# Shaping a minibinder for DNA polymerase IV

On bacterial DNA polymerase IV, this binder covers a patch of helices and loops where hydrophobic side chains lie among arginines and acidic residues. The 89-residue minibinder meets it with its third and fourth helices and the loop between them. Every structure and binding effect described here is computed, not measured.

Target: MTEEQDLAQIIRQAPNSRSSLPVSKLRGVPPRVRMALKARRISSCGQLLRAAGKAEWRASLAELTGIDPALLTTLVQRADMSRIRGVGAIFGMMLEDLGIRDVQTLAVQDPAELHERLRRYNQRMRLARRSPTPEEVADWIAQARQLEPLVTY

Starting binder: SPEAFARIREEFREVLAAAQERNPEGHRRFREAAAELLAKRRASGSQTIPDFMLDVLAAFREAAGGGDDDSEDVVEFLMPFRSFMRELQ

Modelled complex:
Amino acid sequence: MTEEQDLAQIIRQAPNSRSSLPVSKLRGVPPRVRMALKARRISSCGQLLRAAGKAEWRASLAELTGIDPALLTTLVQRADMSRIRGVGAIFGMMLEDLGIRDVQTLAVQDPAELHERLRRYNQRMRLARRSPTPEEVADWIAQARQLEPLVTY
Amino acid sequence: SPEAFARIREEFREVLAAAQERNPEGHRRFREAAAELLAKRRASGSQTIPDFMLDVLAAFREAAGGGDDDSEDVVEFLMPFRSFMRELQ
């Protein structure tokens, strides 16, 4: 590999600032759920993914904290999707409504097909002021293909 | 379903209460705009519910500041809004 290719690989493997994103920045986190997670030293998306990405560990955490298992799964999925740069809260809502809720599902999408589904969705629903561009969608999928799957079911 | 709309109405109430606490002036502007939109709907009688709700969303965005990047208040409003629009279908 060339020195430039090696450097590019190192940059792609650098710690992602999204893994330090606070859980409180995720959509739909009730205050008592945030506090229950914080009491177990889970305050970032990376920590949430490490603690509850695996289905068995997520089930145990839900039992220990009293958090609704369906809600905890949703929060883990949102933490997983937060690893994709350029998917903000509104584009994330659109992806969720299309059934794309984790990085592994995003990674297997066809870029042109997903872009068209998002465009049609936003023409109907008007959630975003603008629909994502084909280049943005292709970039999200390319990022997803480079990330290790962290969420199991 | 009447139960789903009841849950969605409660979620709107909670979002609007939080928005009022964070930005009372924006919330007041929204209430004034929403009152005008309701008056127009009553006067015309022909506006569909989805078109009315799209006008309401536009008014909320304007009251929240109107930028490309949406505020926390707009993002939180969009959650029950999208639930409502899906339930109409």

Each mutant is made from, and compared with, the running best, initially the starting binder.

Mutant 1. Do L57H and L78A together tend to improve or spoil binding? Result: They are predicted to improve it, and both enter the running best. In binder helix 3, Leu57 only grazes target Arg126, whereas His57 hydrogen-bonds to its backbone and rests against target Leu127. In helix 4, Ala78 keeps leucine's contact with target Met93 but gives up Ile90 and Leu127. Either replacement could account for the gain.

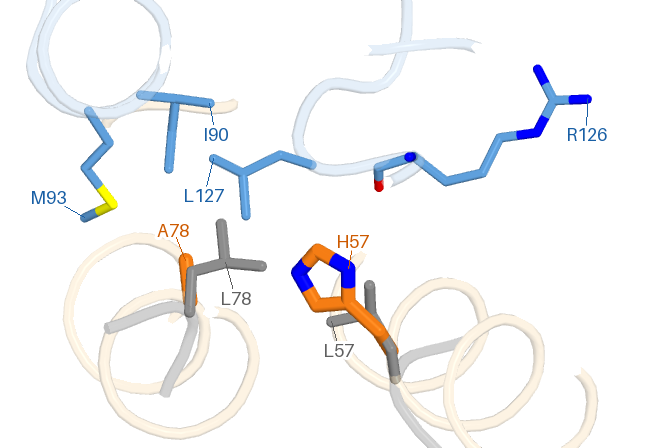
L57H and L78A beside target Ile90, Met93, Arg126 and Leu127, with old side chains gray, new ones orange and target residues blue. Each close-up shows one of several predicted models, with close polar atoms joined by dashes; only those that persist from model to model count as bonds in the text.

Mutant 2. Is binding enhanced by D70N with M79L? Result: No, predicted binding is diminished. In the binder's loop, Asn70 keeps aspartate's hydrogen bonds to the backbone of target Ala89 and Ile90. In helix 4, Leu79 still meets target Met93, but both it and binder Val75 lose touch with target Arg27. That lost packing, or the lost negative charge, may be the cost.

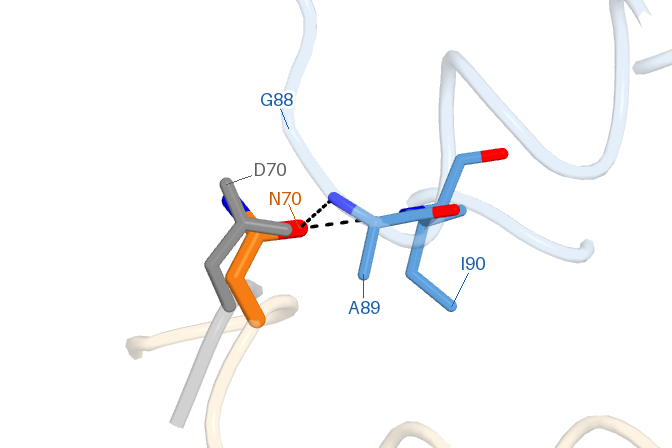
D70N beside target Gly88, Ala89 and Ile90.

Mutant 3. For binding, is Q89A an upgrade or a downgrade? Result: Neither; it is a predicted sideways move and is not kept. The binder's terminal Gln89 only brushes target Arg124 and Met125, and alanine makes no lasting contact, so there seems little to lose.

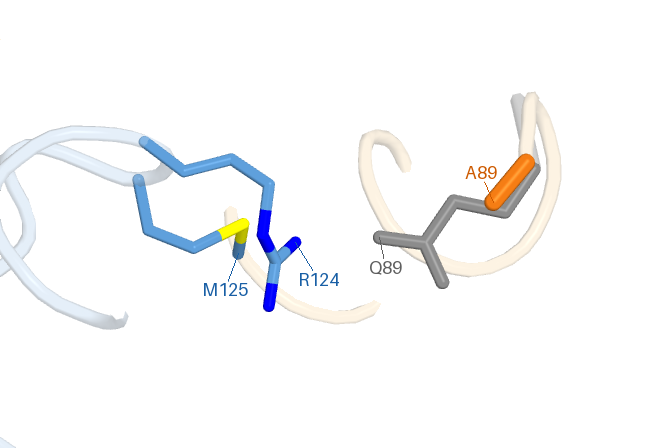
Q89A beside target Arg124 and Met125.

Mutant 4. Do A78L and F81L tend to improve or spoil binding? Result: They are predicted to spoil it badly. In the running best, these helix 4 positions touch target Met93 and Leu127, respectively. The mutant cannot be placed reliably on the target, so crowding at 78 and loss of the aromatic ring at 81 are only possible explanations.

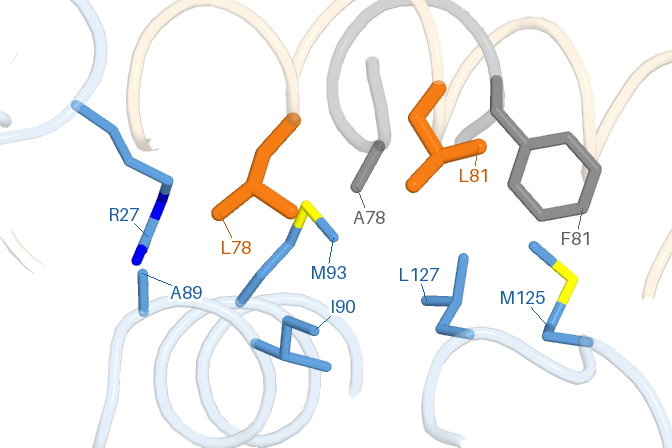
A78L and F81L with target residues including Ile90, Met93, Met125 and Leu127.

Mutant 5. Is binding enhanced by H57N with D69F? Result: No, it is greatly diminished in the prediction, which finds no trustworthy arrangement. Beforehand, binder His57 hydrogen-bonds to the backbone of target Arg126, and Asp69 in the binder's loop forms a salt bridge with target Arg129. Phenylalanine cannot pair with that charge, and asparagine may be a poor stand-in for histidine's ring.

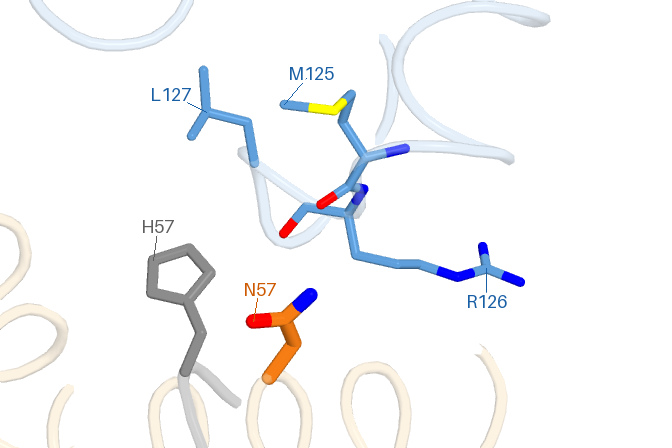
H57N, overlaid on the earlier pose, beside target Met125, Arg126 and Leu127.

Mutant 6. Is V75A with F81I an upgrade or a downgrade? Result: A large predicted downgrade. On helix 4 of the running best, Val75 nestles against target Arg27, Ala89 and Ile90, while Phe81 covers target Leu127. Both replacements remove hydrophobic surface, which may be why the mutant finds no convincing fit.

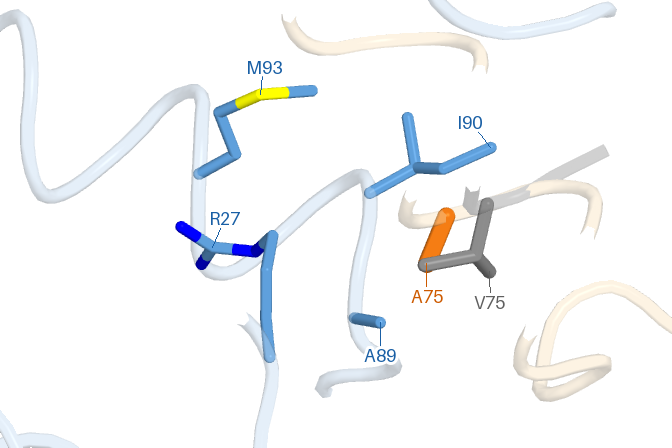
V75A beside target Arg27, Ala89, Ile90 and Met93.

Mutant 7. Do R82L and R86L tend to improve or spoil binding? Result: They spoil predicted binding severely, leaving the binder's placement uncertain. Both helix 4 arginines form salt bridges with target Asp97, and Arg82 also lies against target Met93 and Leu127. Leucines cannot offset the aspartate's charge, though this pair does not reveal which arginine matters more.

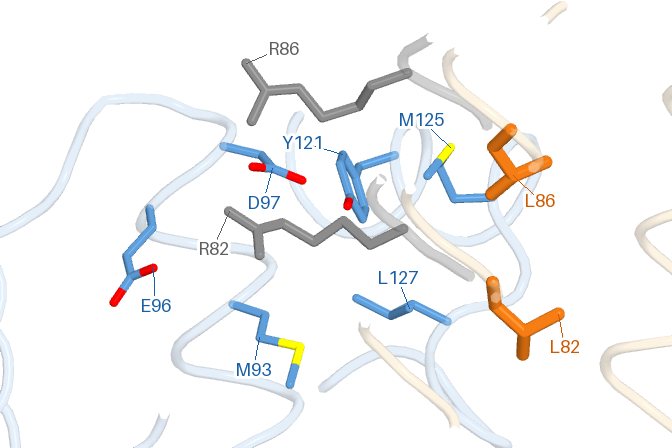
R82L and R86L, overlaid on the earlier pose, with target residues including Met93, Asp97 and Leu127.

Mutant 8. Is binding enhanced by R29E with H57L? Result: No, modelled binding is diminished. Binder position 29, in helix 2, has no lasting target contact with either charge. Returning position 57 to leucine removes its hydrogen bond to the backbone of target Arg126 and loosens its contact with Leu127, making that replacement the likelier cause.

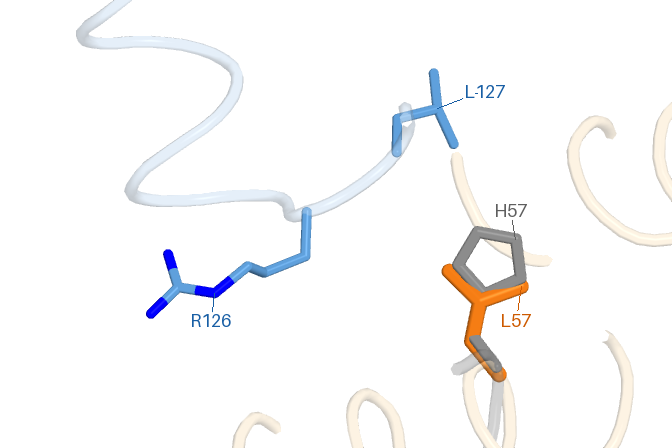
H57L beside target Arg126 and Leu127.

Mutant 9. Is F81Y with R86L an upgrade or a downgrade? Result: A predicted upgrade, and both join the running best. Binder Tyr81 keeps a ring against target Leu127 and adds a hydrogen bond to the backbone of target Met125. Binder Leu86 trades the salt bridge with target Asp97 for hydrophobic contact with Met125. The credit cannot be divided, but Arg86 appears dispensable, which points to R82L as the trouble in mutant 7.

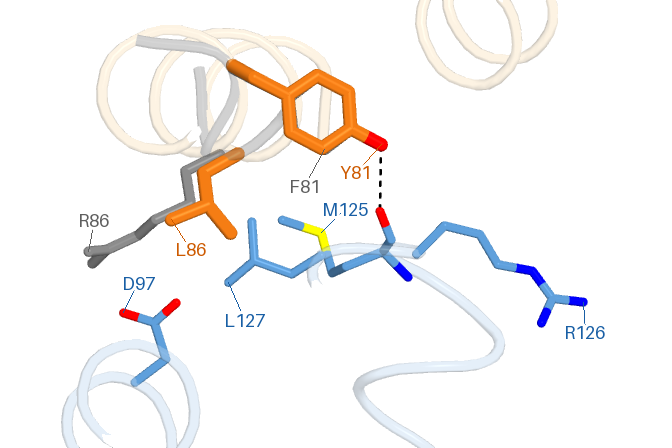
F81Y and R86L beside target Asp97, Met125, Arg126 and Leu127.

Mutant 10. Do E62W and R82T tend to improve or spoil binding? Result: They are computed to spoil it badly. In the running best, Glu62 on helix 3 pairs with target Arg129, and Arg82 with target Asp97. Neither tryptophan nor threonine can form a salt bridge, plausibly explaining why no dependable complex emerges.

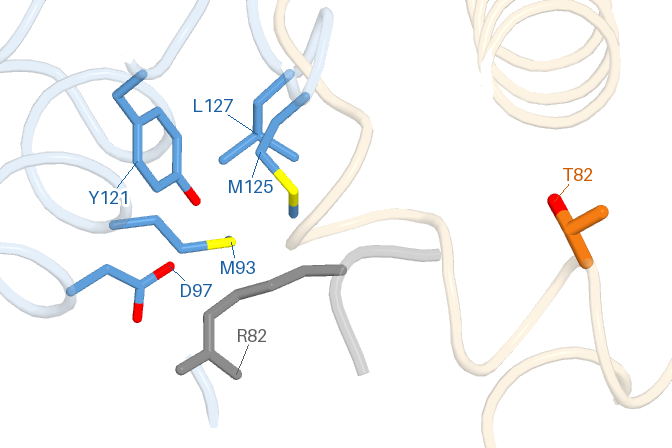
R82T, overlaid on the earlier pose, with target residues including Met93 and Asp97.

Mutant 11. Is binding enhanced by V75I with L86D? Result: No, predicted binding is sharply diminished. Binder Ile75 touches target Arg27, Ala89 and Ile90 just as valine does, while Asp86 nearly loses leucine's contact with target Met125. A negative charge beside that methionine, and near target Asp97, seems a poor match, although isoleucine's extra bulk may contribute.

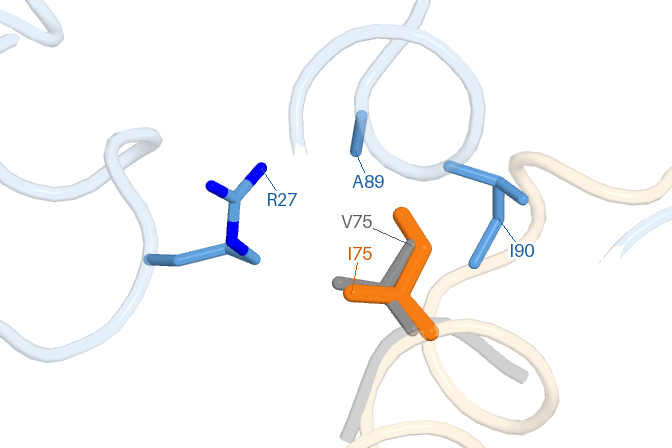
V75I beside target Arg27, Ala89 and Ile90.

Mutant 12. Is A78M an upgrade or a downgrade? Result: A steep downgrade in predicted binding. Binder Met78 presses against target Ile90, Met93 and Leu127, which alanine scarcely reaches. Meanwhile, target Ile90 loses its hydrogen bond with binder Asp70 and its contact with binder Val75. The longer side chain apparently disturbs the surrounding fit, consistent with both earlier comparisons of leucine and alanine here.

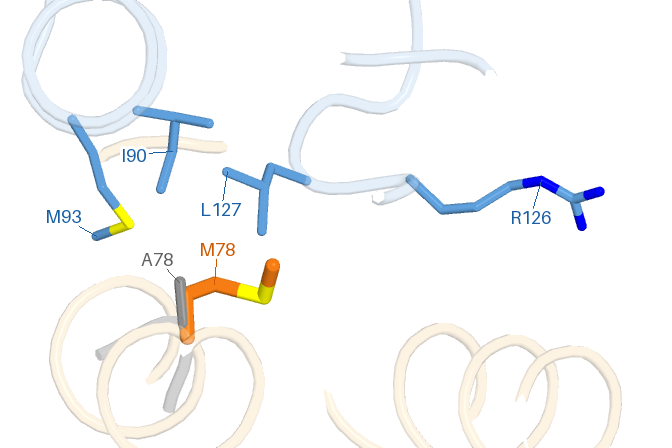
A78M beside target Ile90, Met93, Arg126 and Leu127.

Mutant 13. Do D69P and L86M tend to improve or spoil binding? Result: They are expected to spoil it greatly, and the mutant has no well-defined placement. Binder Asp69 holds target Arg129 by a salt bridge and a backbone hydrogen bond; proline lacks the charge and may reshape the loop. Methionine looks a milder substitute for binder Leu86 against target Met125, but its effect is not isolated.

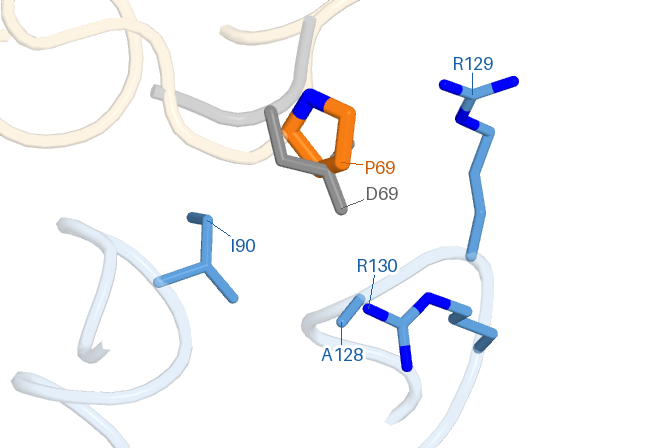
D69P beside target Ile90, Ala128, Arg129 and Arg130.

Mutant 14. Is binding enhanced by R61A with Q89A? Result: No, computed binding is much diminished, and the binder shifts on the target. Arg61 in binder helix 3 hydrogen-bonds to the backbone of target Arg126, despite the like charge of target Arg129 nearby. Neither new alanine keeps a stable contact. Since Q89A alone changes little in mutant 3, losing Arg61 is the probable cause.

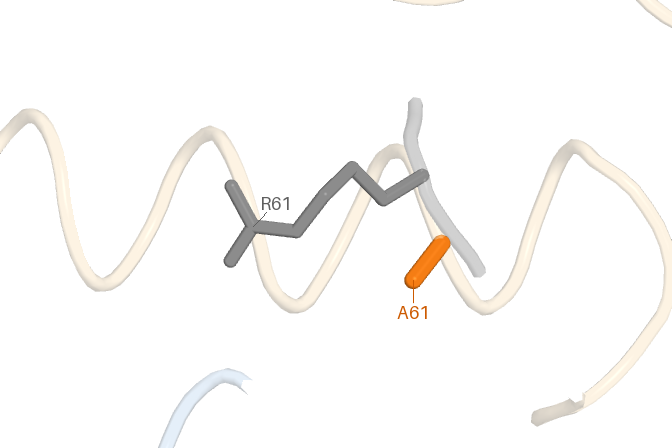
R61A, with the old binder overlaid on the new pose and no target residue near enough to draw.

Mutant 15. Is L54A an upgrade or a downgrade? Result: A predicted upgrade, and it becomes the running best. At this helix 3 position, alanine touches target Arg126 as leucine does, and binder Asp51 gains a salt bridge to that arginine. The smaller side chain may let the charges meet, outweighing contacts lost elsewhere with target Arg129 and Ile90.

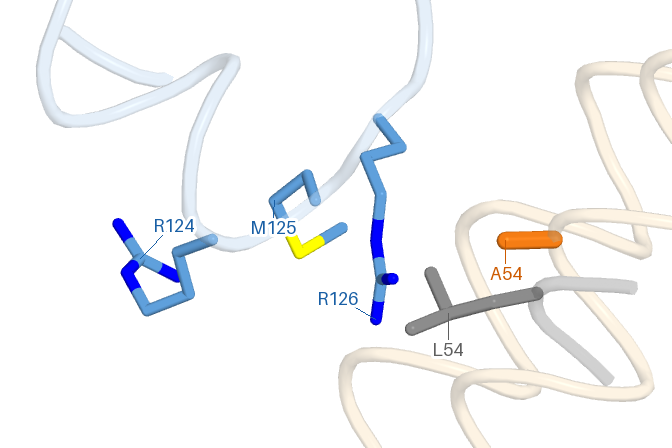
L54A beside target Arg124, Met125 and Arg126.

Mutant 16. Does L86V tend to improve or spoil binding? Result: It seems to do neither in the prediction, so leucine stays. The shorter valine only skims target Met125, where binder Leu86 makes firmer contact, suggesting that close packing here is not essential.

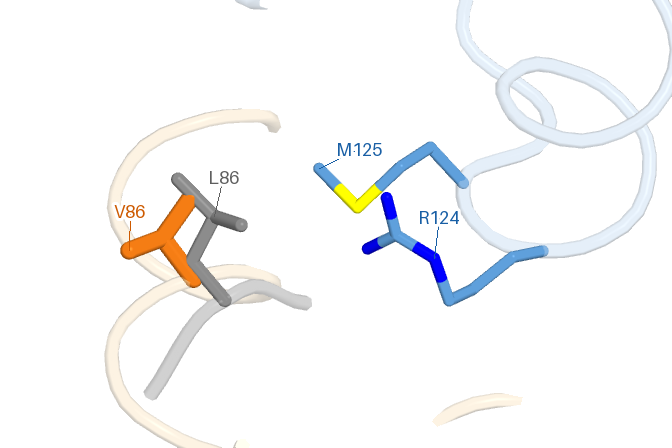
L86V beside target Arg124 and Met125.

Mutant 17. Is binding enhanced by A54I with R82M? Result: No, predicted binding falls steeply, with no reliable arrangement to inspect. Binder Ala54 sits against target Arg126, where isoleucine may crowd it. Methionine might mimic binder Arg82's packing against target Met93, but cannot reproduce its salt bridge with Asp97. Either replacement could be responsible.

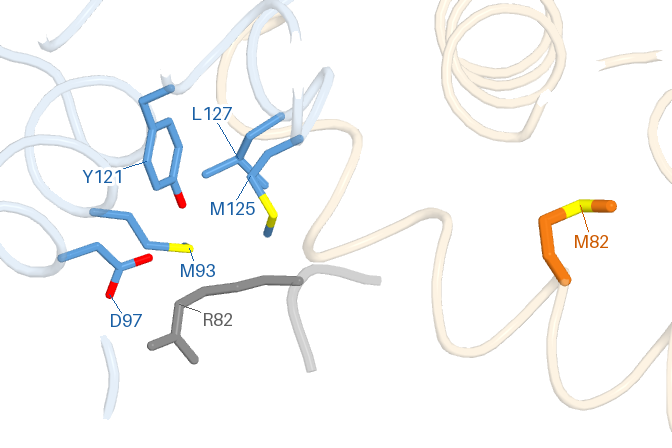
R82M, overlaid on the earlier pose, with target residues including Met93 and Asp97.

The overall best is mutant 15, carrying L54A, L57H, L78A, F81Y and R86L. It is predicted to bind far better than the starting binder, and its interface is modelled with confidence.

Final binder: SPEAFARIREEFREVLAAAQERNPEGHRRFREAAAELLAKRRASGSQTIPDFMADVHAAFREAAGGGDDDSEDVVEFAMPYRSFMLELQ

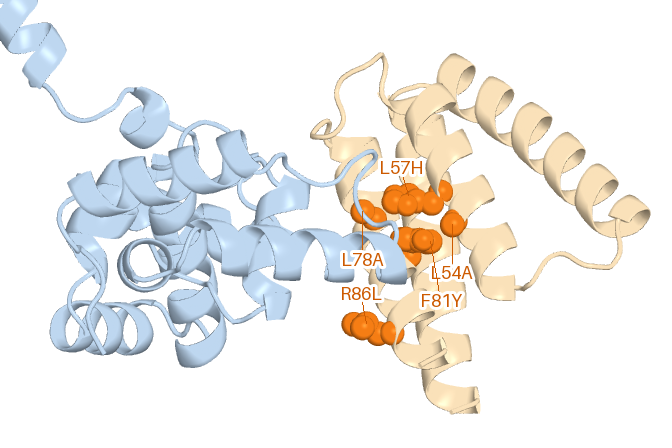
The final complex, with the target pale blue, the binder pale orange and side chains that differ from the start as orange spheres.

The predictions favor a binder that hydrogen-bonds to the target's backbone. Binder His57, Arg61 and Tyr81 do so along target Met125 to Leu127, and binder Asp70 at target Ala89 and Ile90. They also favor complementary charges: binder Arg82 for target Asp97, binder Asp51 for target Arg126, and binder Glu62 and Asp69 for target Arg129.

For packing, the preferred binder has small alanines at 54 and 78, valine at 75, methionine at 79, an aromatic ring at 81, and leucine or valine at 86. The clearest thing to avoid is bulk at 78, even when it adds contacts. Paired replacements also argue, less directly, against an acidic side chain at 86 and against giving up the binder's Arg61, Asp69 or Arg82.